# Minibinder variants against a glutaredoxin

The target is glutaredoxin from Candidatus Nanohaloarchaea, or possibly one domain of it.

Target sequence: MTEAEILTTPTCPHCTKLKEWMDQNGYDYTEVDPEEDTERAVELMRKSGERGVPQTFVGDEFVLGFRPDMVQELMEQSATADVKHR

Starting binder, 93 residues: PKKITITASDDDFEYILDLYEKIKKFLKKKGVKARIRIIDENGEEIEVTVDPDNPEKELGRAFLRPIMQSPPPLEITIEFDEYFEEFIELLEQ

Co-folded model of the target and the binder:
Amino acid sequence: MTEAEILTTPTCPHCTKLKEWMDQNGYDYTEVDPEEDTERAVELMRKSGERGVPQTFVGDEFVLGFRPDMVQELMEQSATADVKHR
Amino acid sequence: PKKITITASDDDFEYILDLYEKIKKFLKKKGVKARIRIIDENGEEIEVTVDPDNPEKELGRAFLRPIMQSPPPLEITIEFDEYFEEFIELLEQ
């Protein structure tokens, strides 16, 4: 199962919309909040070089902002790779 | 007054992350409180006190979250209860 990490903050409306969209599509993810998992949040921000939220990380790729079409592409790419190795 | 003010834009984000590391290290080493004020482009101000007992979580709440949510340029003011001169020396390295 492909699992994303979503860099979020509690008061981010676009983060809420993204999580709802992920849930509706059955995509697995973990939230990374800078207060609850500070060191991981810093690692992710250094990886993207981007300040804003949400940021969705799938493997070595990331998407800045509420862009479900791009997130879907990354999630489906990772799922295809898993099937290839069966 | 024993405080430092830094103006930061999106181009300075790596410096801001480095500042996080330096503040974290200093809080752990000295066990002092910090006061952080962030003023954004619109003049909106957030001021919080950071307790050294759990510096990562406190800085995540007080420093990283506001920086991630506030439009740049940001004016960031950092004040410590004690040892301010030692912090300045750390920044100058």

All structures and outcomes here are computed predictions, and none is a laboratory measurement.

## 1. D10E

The binder's D10 sits in a loop and forms a salt bridge with target R51. It seems that D10E, placed in the parent (the best design so far), is inconsequential for predicted binding. E10 makes the same bridge, so the loop probably accommodates either length of acidic side chain. The parent keeps D10.

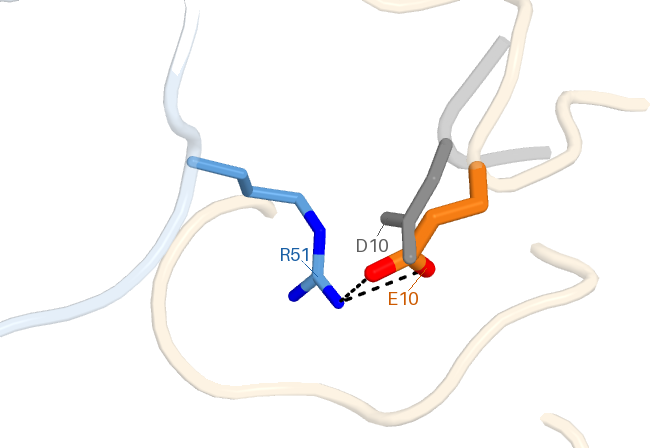
D10E beside target R51, with the old side chain in gray, the new one in orange and target residues in blue. Only one of the repeated predictions is pictured each time, with dashes for its possible hydrogen bonds; the discussion ignores those that don't recur across predictions.

## 2. L17A/K57F/L64A/S70K

In the binder's first helix, L17 rests against target M45 and R46, with a backbone hydrogen bond to R46. In the second, K57 pairs with target E35 and E36, and L64 lies against target P34 and M45. Loop residue S70 makes a backbone hydrogen bond with target R51.

Computationally, this variant binds far less well than the parent and is dropped. It has no reliable docked arrangement to inspect. Shortening two leucines around target M45 while removing a positive charge could explain the loss, but the changes cannot be separated.

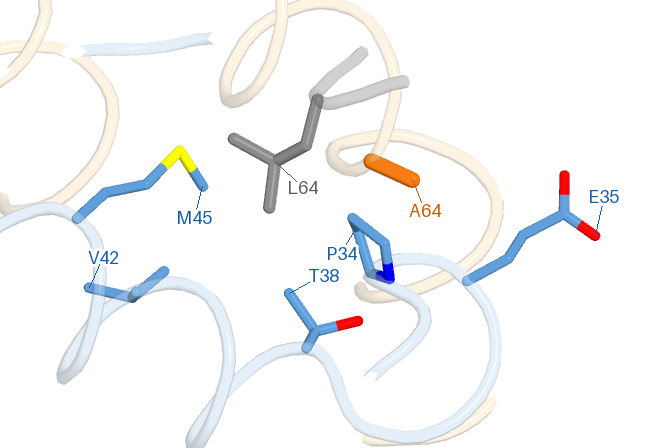
L64A with target P34, E35, T38, V42 and M45.

## 3. F13E

F13, in the first helix, covers target M45, G49, E50 and R51. When F13E is applied, predicted binding should stay about the same, so the parent stands.

E13 still lies along target G49, E50 and R51, but leaves M45 and brings a like charge near E50. The binder's D10 and I67 also lose their salt bridge and backbone hydrogen bond, respectively, to target R51. That so much can shift at no evident cost suggests a forgiving edge of the interface.

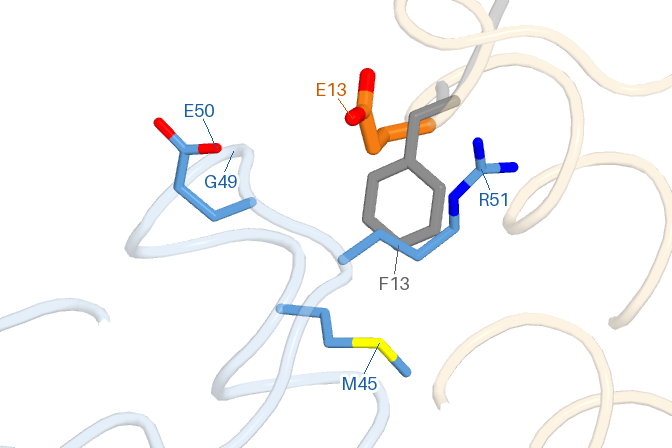
F13E with target M45, G49, E50 and R51.

## 4. L17A/E21Q/G60D/Q69Y

In the first helix, L17 contacts target M45 and R46, and E21 sits near the like charge of target E39. In the second, G60 grazes target P34, E35 and T38, while Q69 rests on target T9 and hydrogen-bonds to T11.

Predicted binding after these changes is much weaker, and none is kept. The model cannot place the binder with confidence. L17A recurs from variant 2, which makes it a suspect, but an aspartate at 60 could also crowd the surface or repel target E35.

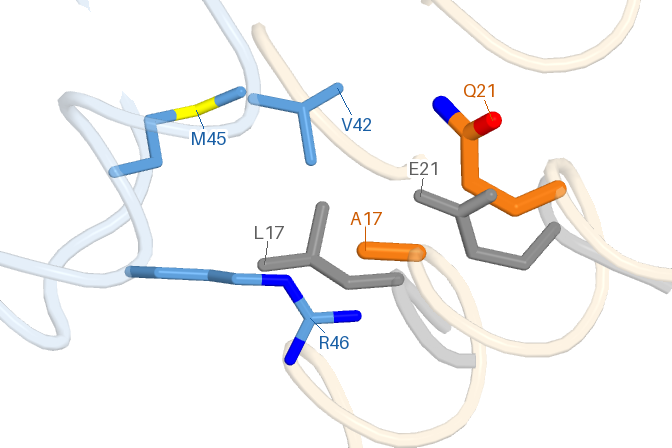
L17A and E21Q with target V42, M45 and R46.

## 5. Y20F/E56R

Y20, in the first helix, lies on target T38 and V42 and hydrogen-bonds to E39. E56, in the second, makes a backbone hydrogen bond with target T38 and presses against T38 and E39, despite sharing the latter's charge.

Modeling suggests that with Y20F/E56R the binder loses much of its affinity, and the parent stays. No dependable pose emerges. Arginine looks like a natural partner for target E39, but any benefit may be outweighed by a poorer fit or by losing the tyrosine hydroxyl.

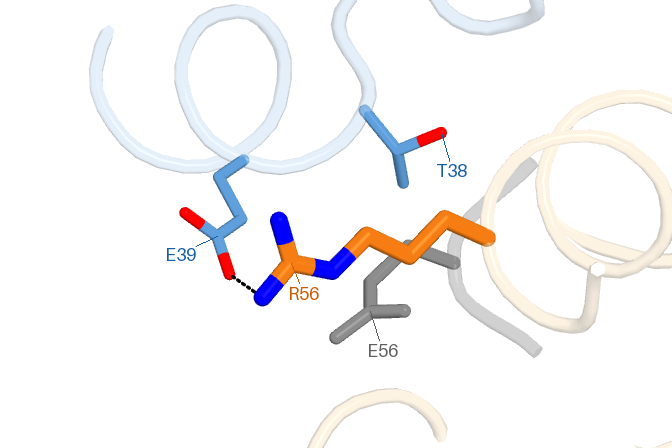
E56R with target T38 and E39.

## 6. E56Y/R61K

Both positions are in the second helix, where E56 meets target T38 and E39 and R61 leans on target E35. It seems that E56Y/R61K is strongly unfavorable to predicted binding, and it is set aside. The placement is too uncertain to give contacts. A ring may fit badly at 56, or lysine may lack the shape needed at 61.

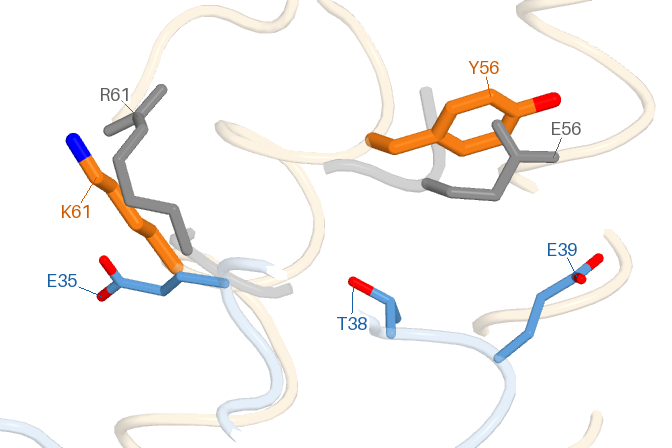
E56Y and R61K with target E35, T38 and E39.

## 7. M68L

M68, in the second helix, reaches a nonpolar patch formed by target L7, P34 and M45. Computationally, the binder carrying M68L binds better and becomes the parent.

L68 stays on target L7 and M45, trades P34 for V53, and adds a backbone-to-backbone hydrogen bond with target G52. Next door, the binder's I67 no longer packs against target R51. In this background, the branched side chain may seat the helix more snugly, letting the backbones meet.

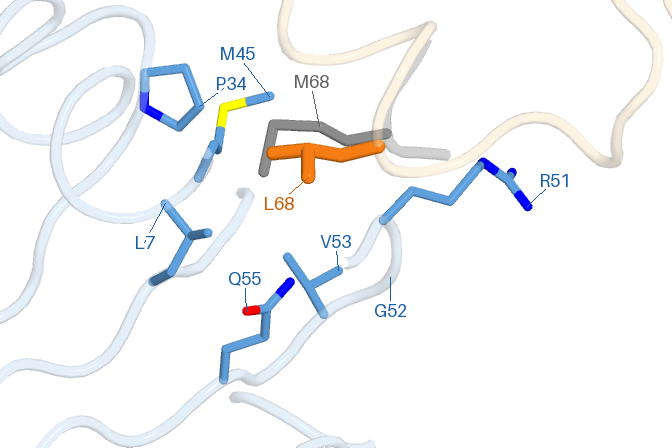
M68L with target L7, P34, M45, R51, G52, V53 and Q55.

## 8. K57R/Q69E

K57 bridges to target E35 and E36. Farther along the second helix, Q69 now hydrogen-bonds to both target T9 and T11 and rests on T9. When K57R/Q69E is applied, predicted binding should persist about unchanged, and neither change is adopted.

Both new residues reproduce the old contacts. The likely reason is that arginine preserves the positive charge, while glutamate matches glutamine's reach and can accept hydrogen bonds from threonines.

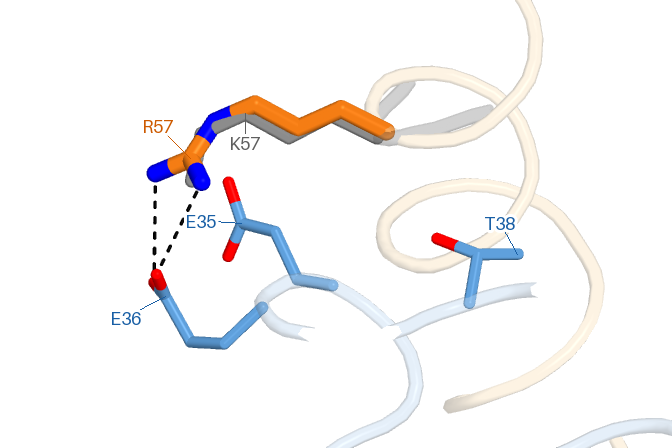
K57R with target E35, E36 and T38.

## 9. K57D/L68Q

K57 supplies a positive charge to target E35 and E36, while L68 sits on target L7, M45 and V53 and bonds to the backbone of G52. Predicted binding after K57D/L68Q is far weaker, so the parent is retained.

The variant has no trustworthy pose. Either change could be responsible: one faces two target acids with another acid, and the other puts a polar amide on a nonpolar patch.

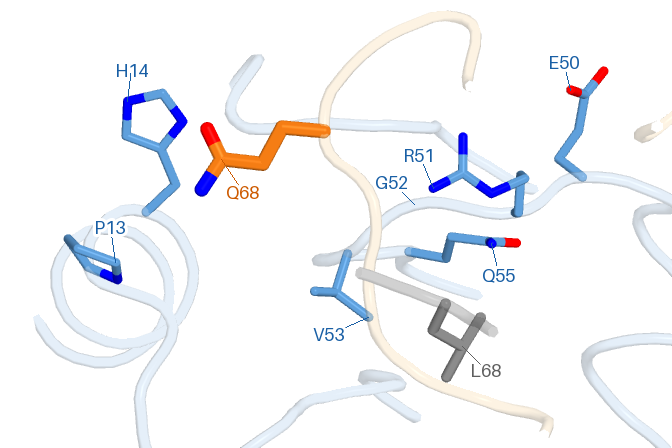
L68Q, with the variant laid onto the parent's pose, among target P13, H14, E50, R51, G52, V53 and Q55.

## 10. F13L/K57R

F13 spans target M45 and G49 through R51, and K57 pairs with target E35 and E36. Modeling suggests that with F13L/K57R the binder retains its affinity, and the parent is unchanged.

L13 gives up target M45 but keeps the rest, R57 preserves the salt bridges, and the binder's I67 settles back against target R51. As in variant 3, the ring at 13 appears dispensable.

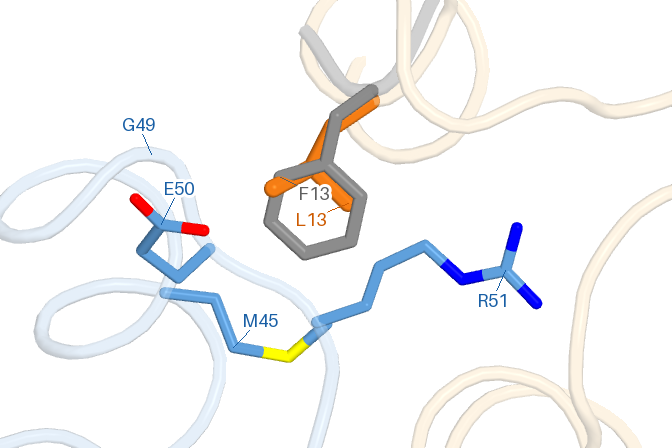
F13L with target M45, G49, E50 and R51.

## 11. R61V

R61 extends from the second helix to lie against target E35. It seems that R61V alone is highly unfavorable to predicted binding, and R61 stays.

V61 still touches target E35, and the binder's L64 gains contact with target V42. However, K57 loses its bridges to target E35 and E36, and R65 loses its bridge to target D33. Arginine may help hold this helix against the acidic loop, whereas valine is short, uncharged and less suited to a helix.

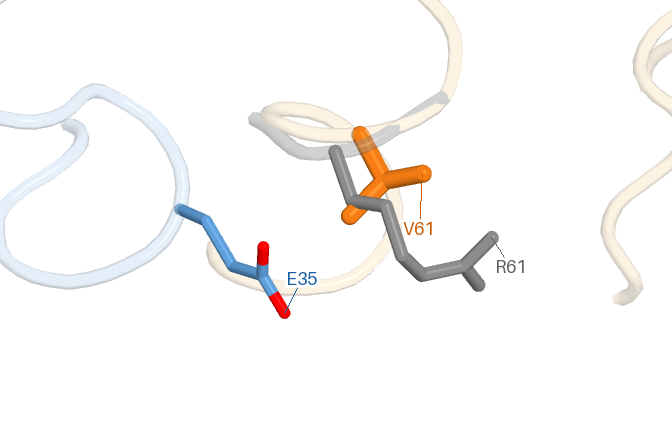
R61V beside target E35.

## 12. R65I/Q69E

R65, in the second helix, lies across target T9, P10, P34 and E35 and forms salt bridges with D33 and E35. Q69 hydrogen-bonds to target T9 and T11. Computationally, the binder carrying R65I/Q69E binds better, and it becomes the parent.

I65 gives up the bridges but stays on target T9, P10 and P34, and E69 keeps the threonine bonds. The binder's L64 picks up target V42, and L68 picks up target T9. A compact nonpolar side chain plausibly suits the two prolines. Q69E was part of a neutral pair in variant 8, which points toward R65I, though no variant isolates it.

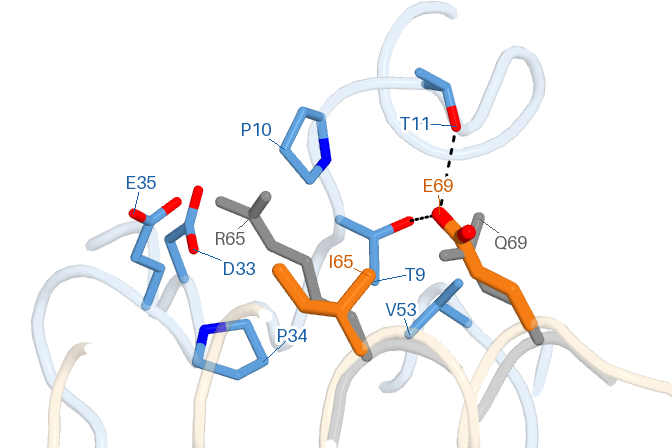
R65I and Q69E with target T9, P10, T11, D33, P34, E35 and V53.

## 13. E56Q/E69S

E56 sits against target T38 and E39, and E69 hydrogen-bonds to target T9 and T11. When E56Q/E69S is applied, predicted binding should weaken, so the variant is dropped.

Q56 keeps the contacts without the like charge, and the binder's R61 gains a bridge to target E35. S69, however, only brushes target T9. Serine is probably too short to bond with the threonines, though a cost from E56Q is also possible.

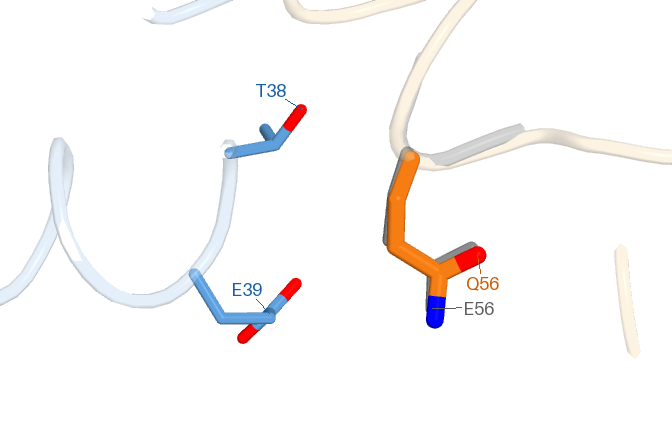
E56Q with target T38 and E39.

## 14. L17I/E56A/E69D/P72F

L17 contacts target M45 and R46, E56 meets target T38 and E39, and E69 bonds to target T9 and T11. P72, in the loop after the second helix, only skims target R51. Predicted binding after these changes is much weaker, and none is carried forward.

I17 keeps its packing but loses the backbone hydrogen bond to target R46, and A56 no longer reaches target E39. D69 retains the threonine bonds, and F72 lies against target R51. The salt bridge to target E35 passes from the binder's K57 to R61. The losses at 17 and 56 are plausible causes, but their shares are unknown.

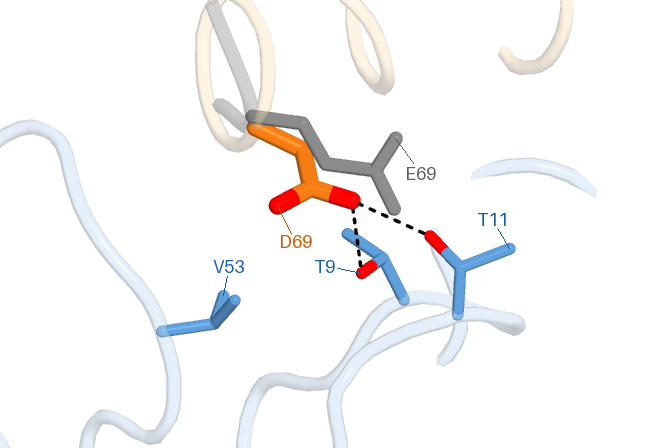
E69D with target T9, T11 and V53.

## 15. E56T

E56 contacts target T38 and E39, with a backbone hydrogen bond to T38. Modeling suggests that upon E56T the binder loses affinity, and E56 is kept.

T56 makes the same contacts without the like charge, while the bridge to target E35 again moves from the binder's K57 to R61. The local contacts do not explain the loss. Glutamate may help position the helix, which would fit the lower predictions for every variant that replaces it.

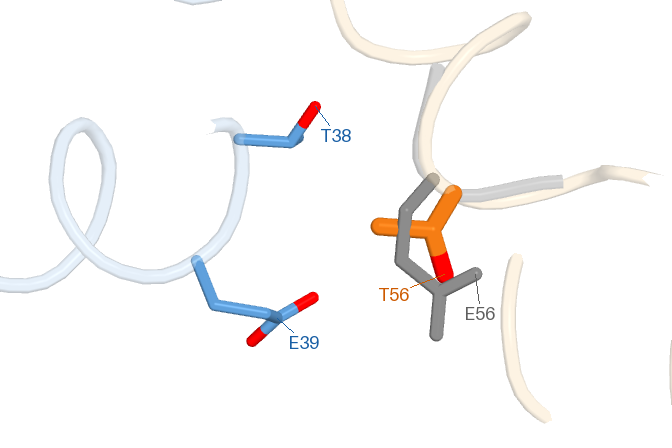
E56T with target T38 and E39.

## 16. I67L

I67, late in the second helix, makes only glancing contact with target R51. It seems that I67L is unfavorable to predicted binding, and the parent stands.

L67 packs against target M45 and R51, and the binder's R61 gains a bridge to target E35. These added contacts leave the decline unexplained. Isoleucine's shape may simply fit better within the binder.

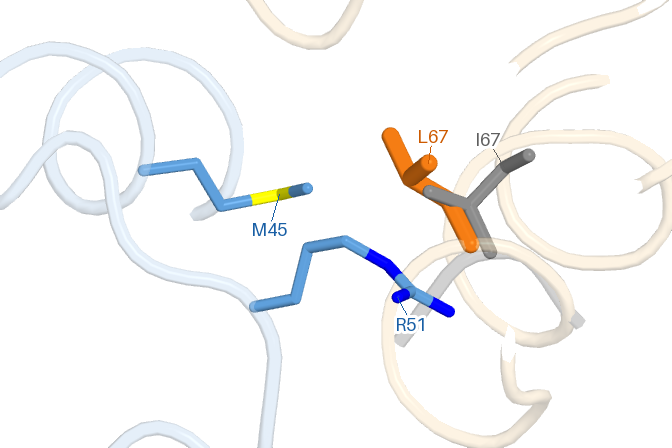
I67L with target M45 and R51.

## 17. E14Q/K24A

Both residues form salt bridges from the first helix, E14 with target R46 and K24 with target E39. Computationally, the binder carrying E14Q/K24A binds less well and is not kept.

Q14 retains a hydrogen bond to target R46, while A24 has no consistent contact. The binder's E21 and R61 form bridges to target R46 and E35, respectively, but K57 loses its bridge to target E35 and L64 leaves target V42. The new pairings apparently do not compensate, and either change could carry the cost.

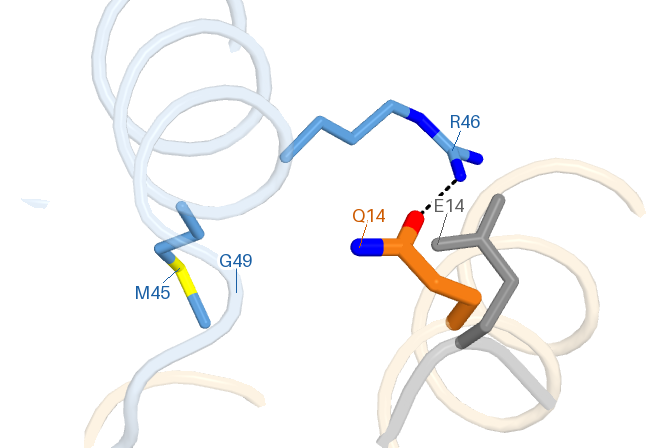
E14Q with target M45, R46 and G49.

## 18. K57R

K57 rests on target E35 and pairs with both E35 and E36. When K57R is applied alone, predicted binding should remain about the same, so the parent keeps lysine. R57 makes the same contacts, suggesting that positive charge matters more here than which basic residue supplies it.

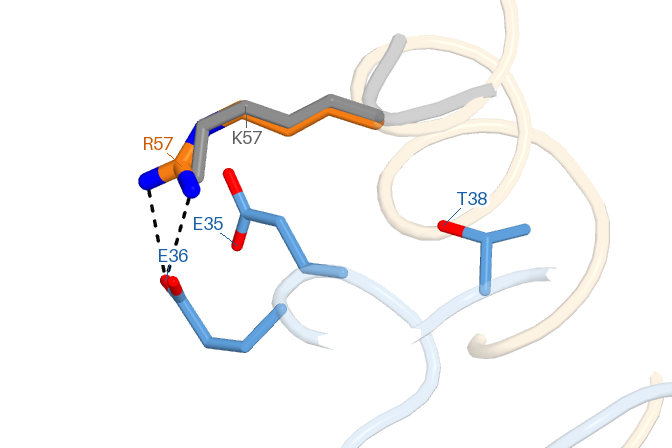
K57R with target E35, E36 and T38.

## 19. F13L/K57R/L68M/P72M

F13 covers target M45 and G49 through R51, and K57 pairs with target E35 and E36. L68 sits on target L7, T9, M45 and V53, while P72 grazes target R51. Predicted binding after these changes is stronger, and all are carried forward.

L13 leaves target M45, R57 keeps its bridges, M68 exchanges target V53 for P34, and M72 lies against target R51. The binder's E69 adds packing and a backbone hydrogen bond at target T11, while L64 loses target P34 and I65 loses target T9.

F13L/K57R was neutral in an earlier parent, so the methionines are likelier contributors, but neither is isolated. Since leucine outdid methionine in variant 7, the preference at 68 may depend on its neighbors, or the other changes may mask a cost.

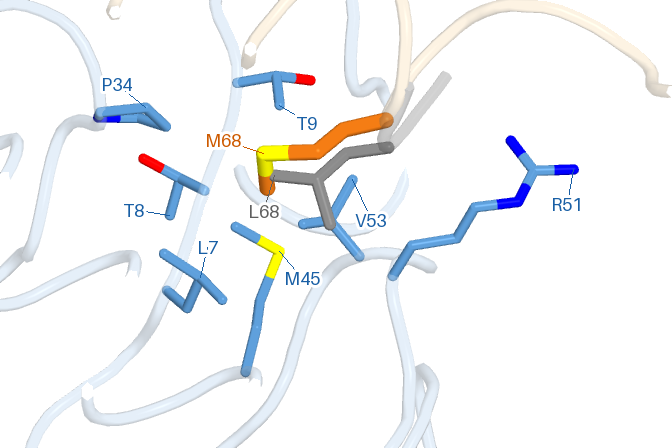
L68M with target L7, T8, T9, P34, M45, R51 and V53.

## The resulting design

Variant 19 is the best overall, with a confidently modeled interface and far better predicted binding than the start. It differs from the start by F13L/K57R/R65I/Q69E/P72M, with position 68 back at methionine.

Final sequence: PKKITITASDDDLEYILDLYEKIKKFLKKKGVKARIRIIDENGEEIEVTVDPDNPERELGRAFLIPIMESPMPLEITIEFDEYFEEFIELLEQ

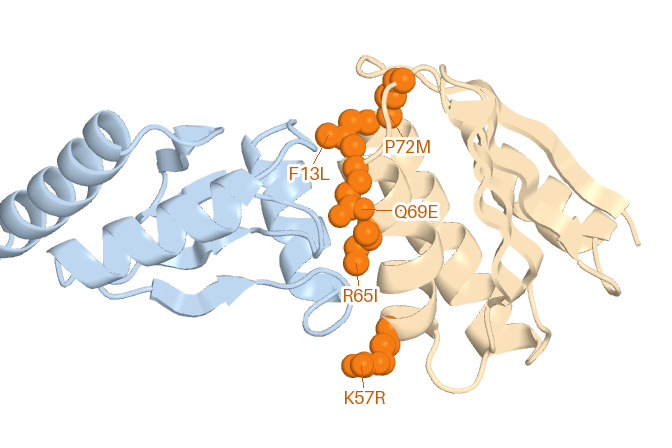
The whole final complex, with the target in pale blue, the binder in pale orange and side chains that differ from the start as orange spheres.

## What this target wants

The predictions favor a nonpolar center, with binder L17, L64 and leucine or methionine at 68 gathered around target M45, and Y20 on target T38 and V42. Beside it, they favor I65 on target P10 and P34, together with a residue at 69 that can hydrogen-bond to target T9 and T11, such as glutamate.

Around that center, they favor complementary charges: lysine or arginine at 57 and arginine at 61 facing the target's E35 and E36 loop, K24 facing target E39, and acids in the first helix facing target R46. The edge near target R51 is more permissive, accepting either acid at 10 and several side chains at 13. The best design also places methionine at 72 against that arginine.

Among single changes, the predictions argue against R61V, E56T and I67L. With less certainty, because the changes came in groups, they discourage shrinking the central leucines, a polar residue at 68, an acid at 57 and serine at 69. They favor keeping E56 despite its like-charged target neighbor, so neither an apparent repulsion nor an added contact is enough to judge a change at this site.